# Minibinder interface with a staphylococcal eL8/eL30/eS12/Gadd45 domain protein

A phenylalanine on the target's first helix marks this binding site, part of a hydrophobic patch bordered by lysine and arginine side chains. The target is a ribosomal protein eL8/eL30/eS12/Gadd45 domain-containing protein from Staphylococcus, possibly a single domain of it, and the binder is a 71-residue minibinder. All structures and outcomes here are computed, and none comes from an experiment.

Target sequence: MTKQQIFNFLGLAMRARKVKSGEAVLLTEIKKQQAKLVILASDASENSLKNIKNKCETYNVPFRIFGTRAELGQSLGKAERVNVGVTDIGFASKLVSMIDEYSKE

Starting binder sequence: MSEAEEAEMLLRQVAELIEDFAEVSTDLDGVAALREELDQISEKYPGYGEQVQYLRGKVDLLERQVRAARQ

Computed backbone of the complex, before any changes:
Amino acid sequence: MTKQQIFNFLGLAMRARKVKSGEAVLLTEIKKQQAKLVILASDASENSLKNIKNKCETYNVPFRIFGTRAELGQSLGKAERVNVGVTDIGFASKLVSMIDEYSKE
Amino acid sequence: MSEAEEAEMLLRQVAELIEDFAEVSTDLDGVAALREELDQISEKYPGYGEQVQYLRGKVDLLERQVRAARQ
Repeated sequence: MTKQQIFNFLGLAMRARKVKSGEAVLLTEIKKQQAKLVILASDASENSLKNIKNKCETYNVPFRIFGTRAELGQSLGKAERVNVGVTDIGFASKLVSMIDEYSKE
Repeated sequence: MSEAEEAEMLLRQVAELIEDFAEVSTDLDGVAALREELDQISEKYPGYGEQVQYLRGKVDLLERQVRAARQ
């Protein structure tokens, strides 16, 4: 499992319309249980990480810190992204598996 | 990166996406996204039609599987 393979799969999720980004949008999706996975940039501010992590914990939404802002943006064909939400359980479960496998290496 | 190296990299990436998507897919939007990516590769790198058609065959199979699972 490579880092690039994970970013490529996240990009597929985006093209399939299963990705949301932007803090306000994402907080809403977390509260509504529509976000099935949240990915946070490793270089996000401590305040942003804490805020999103707390909401994920409150609403039982899994989250992972993976990739930089630049890498996340590039994977989505967009400018830098501090956070992204995956709204499909199939894509989300595979991404969790890929990220966790990558992290064990 | 040469044009041949770029095309081969993109085709390898799509082959990996197909394998990863097959493990968890019940989503027709994902099938459509894979097809669009193959269409774009075929348009930009017309010398790779055989490889593109091979991968299209795999995506067609995925669509049948997704439709069967959604029933």

The phenylalanine is target Phe9, which forms the patch with Leu12, Ala16 and Phe91. Binder helix 1 runs across Phe9 toward target Lys94, while binder helix 2 faces target Leu12, Arg15 and Ala16. Replacements are always in the binder. Each mutant is compared with the parent sequence, meaning the best design up to that point.

## The charged rim and the hydrophobic patch

E23L is predicted to be strongly deleterious. Binder Glu23, on helix 1, forms a salt bridge with target Lys94, and with leucine there the complex cannot be modelled with confidence. Leucine can neither pair with the lysine's charge nor accept a hydrogen bond, which suggests that this position needs a polar group.

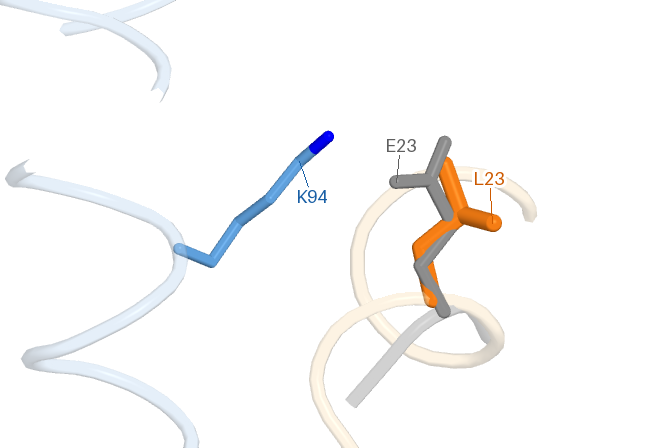
E23L laid onto the parent's pose beside target Lys94, with the old side chain in gray, the new one in orange and target residues in blue. Each close-up shows one of several predicted models, with close polar atoms joined by dashes; the description keeps to bonds found in a majority of the models.

The A33I mutant is predicted to bind more weakly. Binder Ala33, on helix 2, rests against target Arg15, and isoleucine extends that contact to Leu12 and Ala16. The wider contact does not help, perhaps because a branched side chain crowds a spot where the helices approach closely.

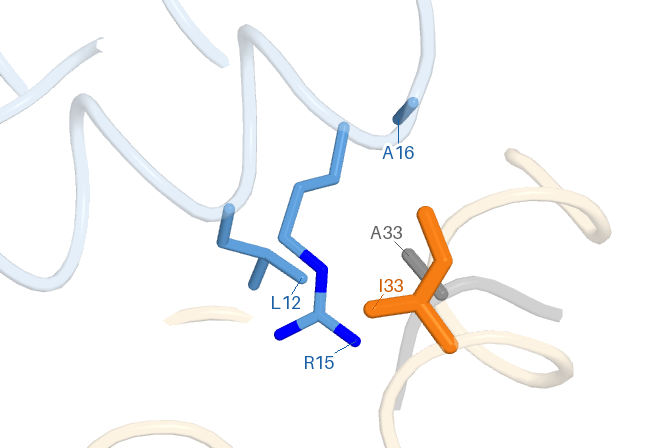
A33I with target Leu12, Arg15 and Ala16.

Together, L17S, G30I and E37K are predicted to weaken binding greatly. In the parent, binder Leu17 lies against target Asn8, Phe9 and Leu12, binder Gly30 grazes Leu12, Ala16 and Phe91, and binder Glu37 pairs with Arg15. The mutant has no reliable docked structure. Added bulk at position 30 and a positive charge facing Arg15 are plausible causes, but the replacements cannot be judged separately.

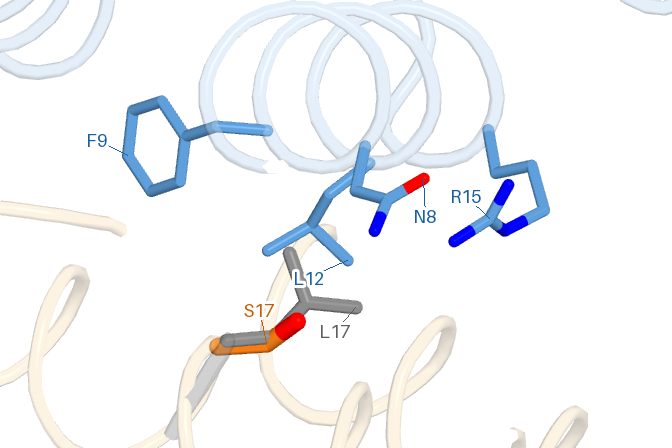
L17S laid onto the parent's pose, with target Asn8, Phe9, Leu12 and Arg15.

Combining L17F, D29E and L34A also gives a mutant predicted to bind far more weakly. Binder Leu17 and Leu34 both contact target Leu12, while binder Asp29 touches Ala16 and forms a salt bridge with Lys18. No dependable binding mode remains. Enlarging one leucine and trimming the other may spoil the fit around Leu12.

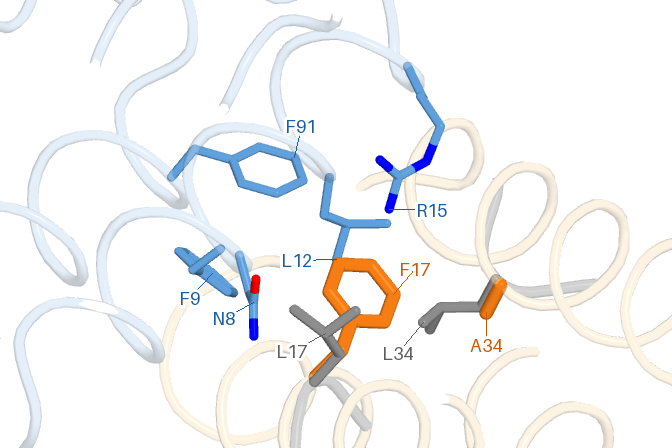
L17F and L34A laid onto the parent's pose, with target Asn8, Phe9, Leu12, Arg15 and Phe91.

The mutant with E23F, D27R and A33K is predicted to be strongly deleterious. Binder Asp27, in the loop between helices 1 and 2, pairs with target Lys18, although it also sits near the like-charged Asp88. The replacements remove the acids facing Lys18 and Lys94 and put a lysine beside Arg15. The binder's placement becomes uncertain, possibly through repulsion from this basic rim. The parent sequence is still the starting design.

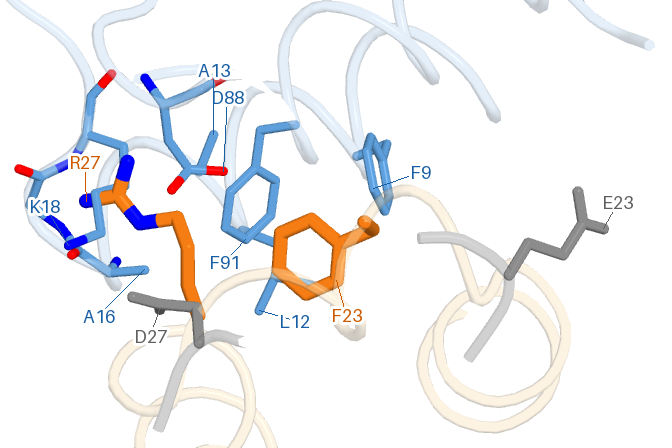
E23F and D27R laid onto the parent's pose, with target residues including Phe9, Lys18, Asp88 and Phe91.

## The face of the target's first helix

With L17N, the binder is predicted to bind more tightly. Leucine only packs against target Asn8, Phe9 and Leu12, whereas asparagine stays against Phe9 and Leu12 and hydrogen bonds to the backbone of Asn8 and Phe9. Elsewhere, binder Gln13 gains packing with target Asn8, Asp29 with Lys18, and Ala33 with Ala16. A short amide seems to fit this space while anchoring helix 1 to the target's main chain. L17N enters the parent sequence.

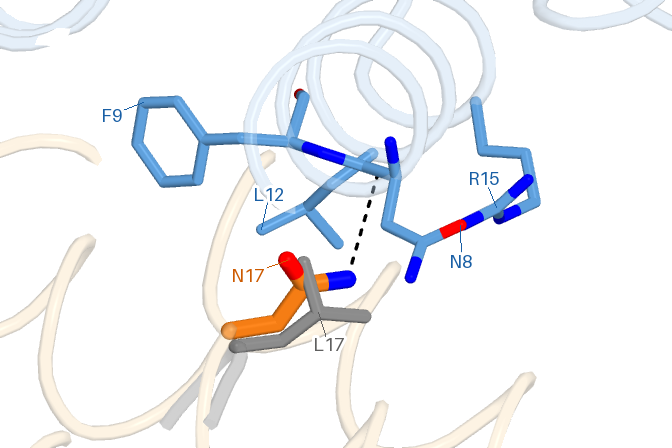
L17N with target Asn8, Phe9, Leu12 and Arg15.

A33L is predicted to be highly deleterious. Binder Ala33 now nestles against target Arg15 and Ala16, and the leucine mutant cannot be placed reliably. Taken with the isoleucine result, this suggests there is little room for a larger side chain.

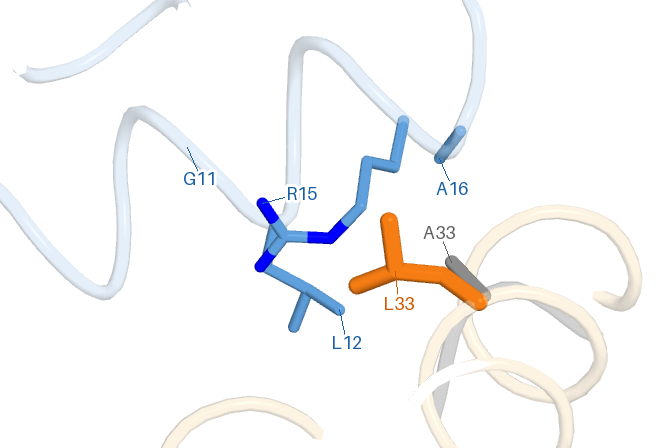
A33L laid onto the parent's pose, with target Gly11, Leu12, Arg15 and Ala16.

On its own, D29E is predicted to be neutral. Glutamate keeps the aspartate's salt bridge with target Lys18 and its contact with Ala16, giving up only the packing against the lysine. This end of helix 2 appears to accept either acid, and the parent keeps Asp29.

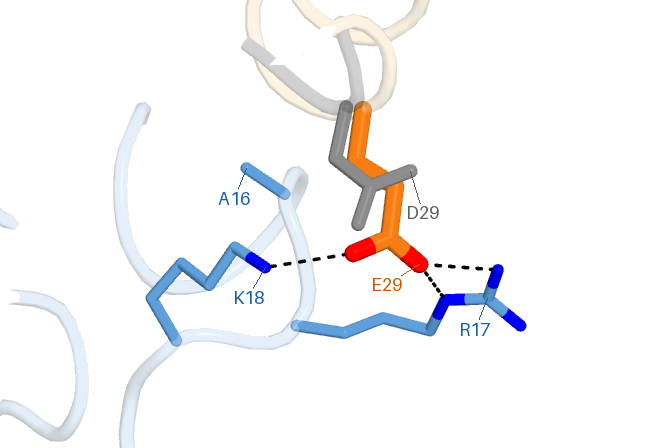
D29E with target Ala16, Arg17 and Lys18.

Much weaker binding is predicted for N17V, E23W and G30V in combination. Binder Val17 retains contact with target Phe9 but cannot make the asparagine's hydrogen bonds. Binder Trp23 finds no stable partner in place of the Lys94 salt bridge, and Val30 only brushes target Ala16, Lys18 and Phe91.

The binder also shifts. Its Met9 and Gln13 now meet target Gln5 and its Leu10 meets Asn8, while the earlier contacts of Glu16 and Asp20 with Gln5, and of Gln13 with Asn8, disappear. Losing polar anchors may allow this slide, though no single replacement can be blamed.

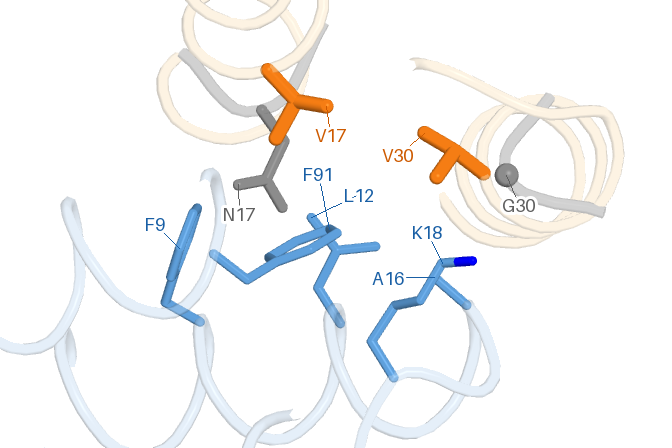
N17V and G30V with the parent binder laid onto the new pose, near target Phe9, Leu12, Ala16, Lys18 and Phe91.

## Around target Phe9 and Lys94

D20L, V24I and Y48F together are predicted to be neutral. Binder Asp20 hydrogen bonds to target Gln5, packs against Phe9 and Lys94, and forms a salt bridge with that lysine. Leucine exchanges this for nonpolar contact with Phe9 and Met98. Binder Ile24 keeps the valine's contacts with target Gly90 and Lys94 and also reaches Phe91. Loop position 48 has no lasting target contact with either ring.

Binder Asn17 loses its hydrogen bond to the Phe9 backbone. Hydrophobic gains may roughly offset polar losses, and the parent sequence stays as it is.

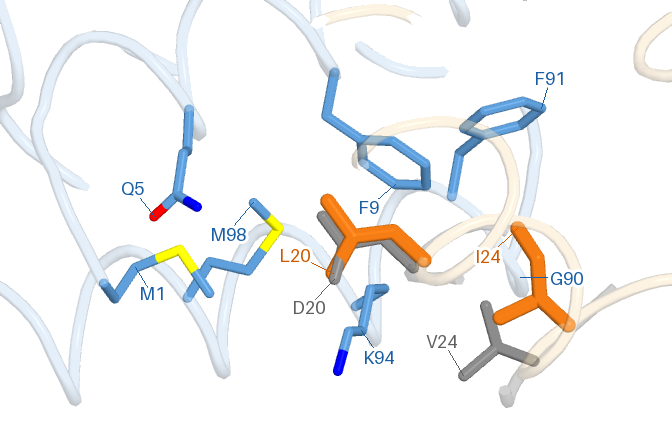
D20L and V24I with target residues including Gln5, Phe9, Phe91, Lys94 and Met98.

Little change in binding is predicted for E23Q. Glutamine turns the salt bridge with target Lys94 into a hydrogen bond. Set beside E23L, this suggests that a polar partner for the lysine matters more than a full negative charge. The parent retains Glu23.

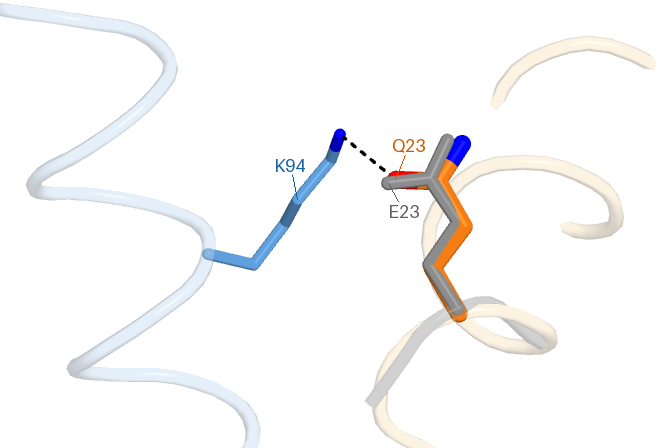
E23Q with target Lys94.

The D20I, G30D and L34I mutant is predicted to bind far more weakly. It removes binder Asp20's polar links to target Gln5 and Lys94, puts a charge where Gly30 skims the hydrophobic patch, and reshapes the side chain touching Leu12. No trustworthy complex results. Burying an aspartate could be costly, but its effect is not isolated.

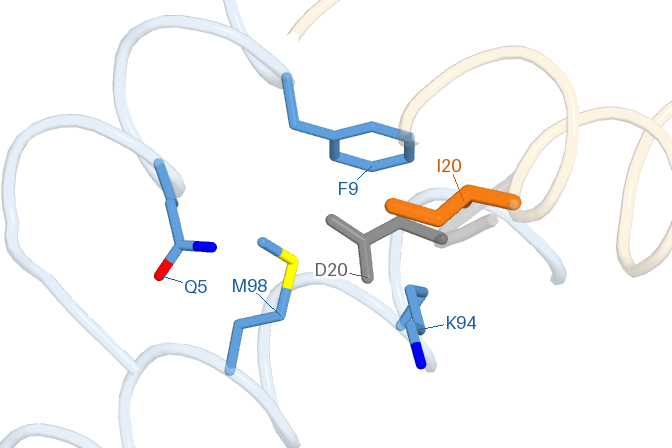
D20I laid onto the parent's pose, with target Gln5, Phe9, Lys94 and Met98.

## Between target Asn8 and Lys18

N17E is predicted to be strongly deleterious. Glutamate forms a salt bridge with target Arg15 but gives up the asparagine's backbone hydrogen bonds and its packing against Phe9 and Leu12. Binder Glu16 also loses contact with target Gln5. A new charge pair apparently cannot make up for the short, neutral anchor.

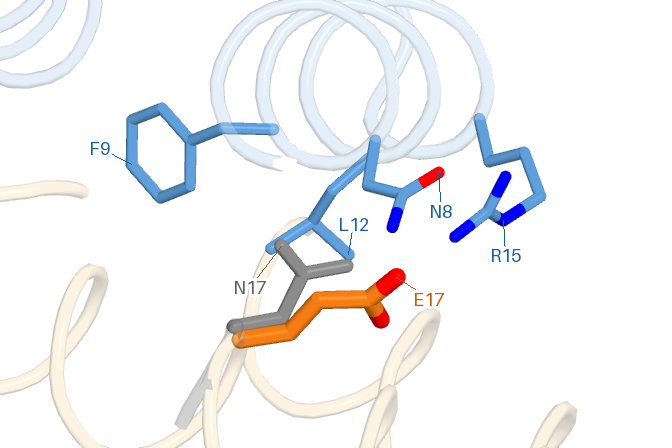
N17E with target Asn8, Phe9, Leu12 and Arg15.

The combination of D20L, V24I and Q40D is predicted to be beneficial. Binder Leu20 again trades polar contacts for packing against target Phe9 and Met98, Ile24 again reaches Phe91, and Asn17 keeps its backbone hydrogen bond to Asn8 but not to Phe9. On helix 2, binder Gln40 has no lasting target contact, whereas Asp40 forms a salt bridge with Arg15. Binder Glu36 also pairs with that arginine, and Ala33 gains contact with Leu12.

Since D20L and V24I are neutral alongside Y48F, the acid near Arg15 is a likely source of the gain, though Q40D is never tested alone. All three replacements join the parent sequence.

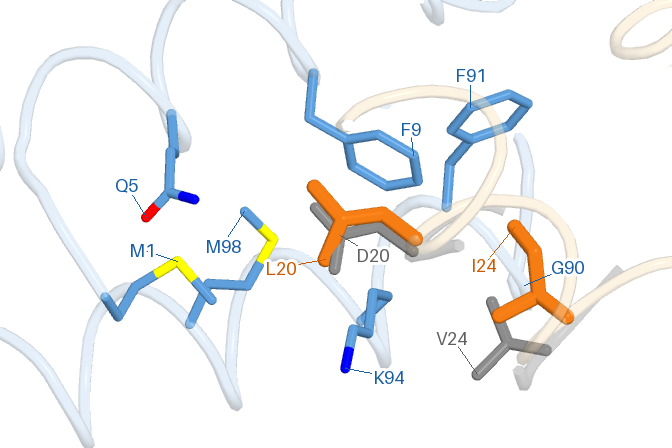
D20L and V24I with target residues including Phe9, Gly90, Phe91, Lys94 and Met98.

For D29W, the prediction is neutral. Tryptophan loses the salt bridge with target Lys18 but lies along Ala16, Arg17 and Lys18. The ring's broader contact may compensate for the missing charge, and Asp29 stays in the parent.

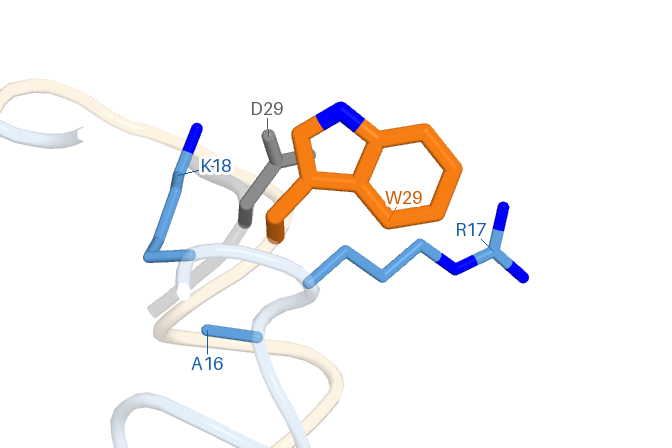
D29W with target Ala16, Arg17 and Lys18.

N17L, which restores the starting residue, is predicted to weaken binding sharply. Leucine still packs against target Phe9 and Leu12 but cannot hydrogen bond to the Asn8 backbone. Binder Phe21 gains contact with Phe9 and Leu12, yet Gln13 loses target Asn8, Glu16 loses Gln5, and Leu20 loses Met98. This supports the idea that the asparagine holds helix 1 in position.

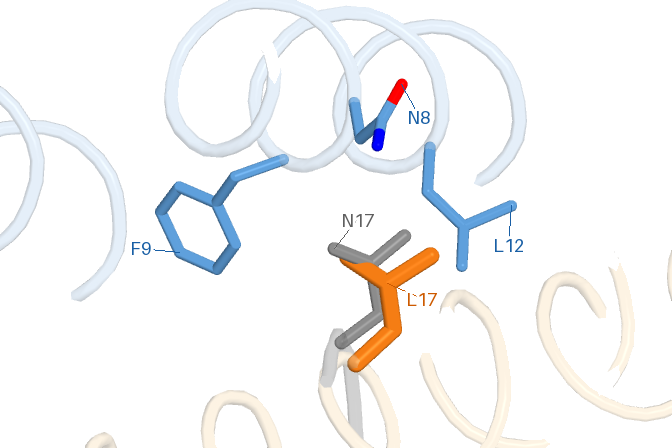
N17L with target Asn8, Phe9 and Leu12.

The L34T mutant is predicted to bind much more weakly. Binder Leu34 packs against target Leu12, which the shorter, more polar threonine hardly reaches, and neighbouring Ala33 loses its Leu12 contact too. Helix 2 seems to depend on leucine's hydrophobic reach here.

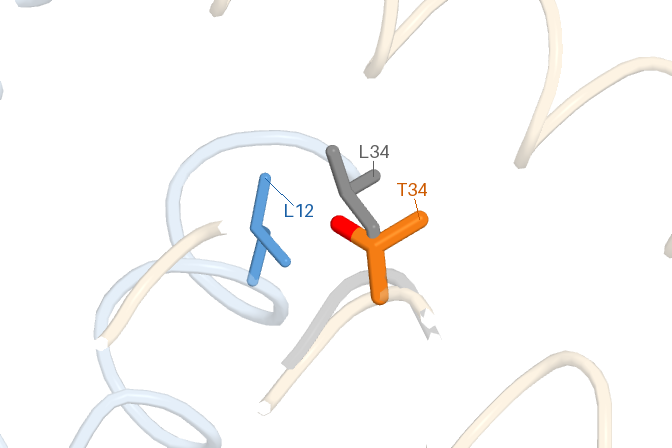
L34T with target Leu12.

## What the target wants from a binder

The best design carries L17N, D20L, V24I and Q40D. It is predicted to bind far more tightly than the starting design, and its interface is modelled with confidence.

Final binder sequence: MSEAEEAEMLLRQVAENIELFAEISTDLDGVAALREELDDISEKYPGYGEQVQYLRGKVDLLERQVRAARQ

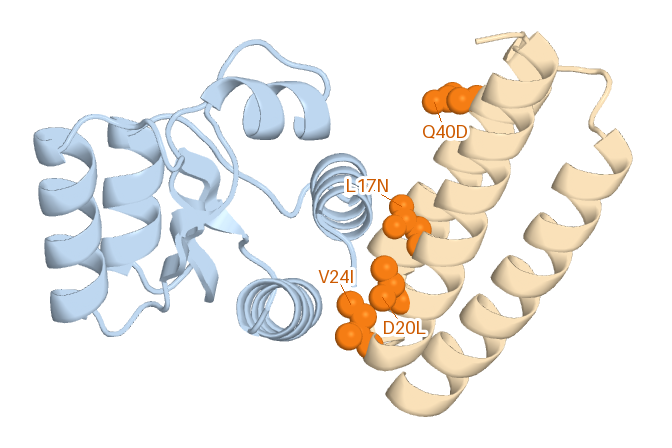
The final complex, with the target in pale blue, the binder in pale orange and the side chains that differ from the start as orange spheres.

At the centre, the predictions favor asparagine at binder position 17, bonded to the backbone of target Asn8, and leucine at position 34 against Leu12. Binder Leu20, Phe21 and Ile24 cover target Phe9, Met98 and Phe91, although the replacements at 20 and 24 show a predicted benefit only in company with Asp40.

At the rim, they favor glutamate or glutamine at binder position 23 for target Lys94, and acids around Arg15, where the final design has Glu36, Glu37 and Asp40. Binder Asp27 and Asp29 pair with target Lys18, but position 29 also tolerates glutamate or tryptophan.

The predictions argue against leucine or glutamate at binder position 17, leucine at 23, bulky side chains at 33 and threonine at 34. Keeping Gly30 and avoiding positive charges opposite the basic rim also look prudent, though that evidence comes only from mutants with several replacements.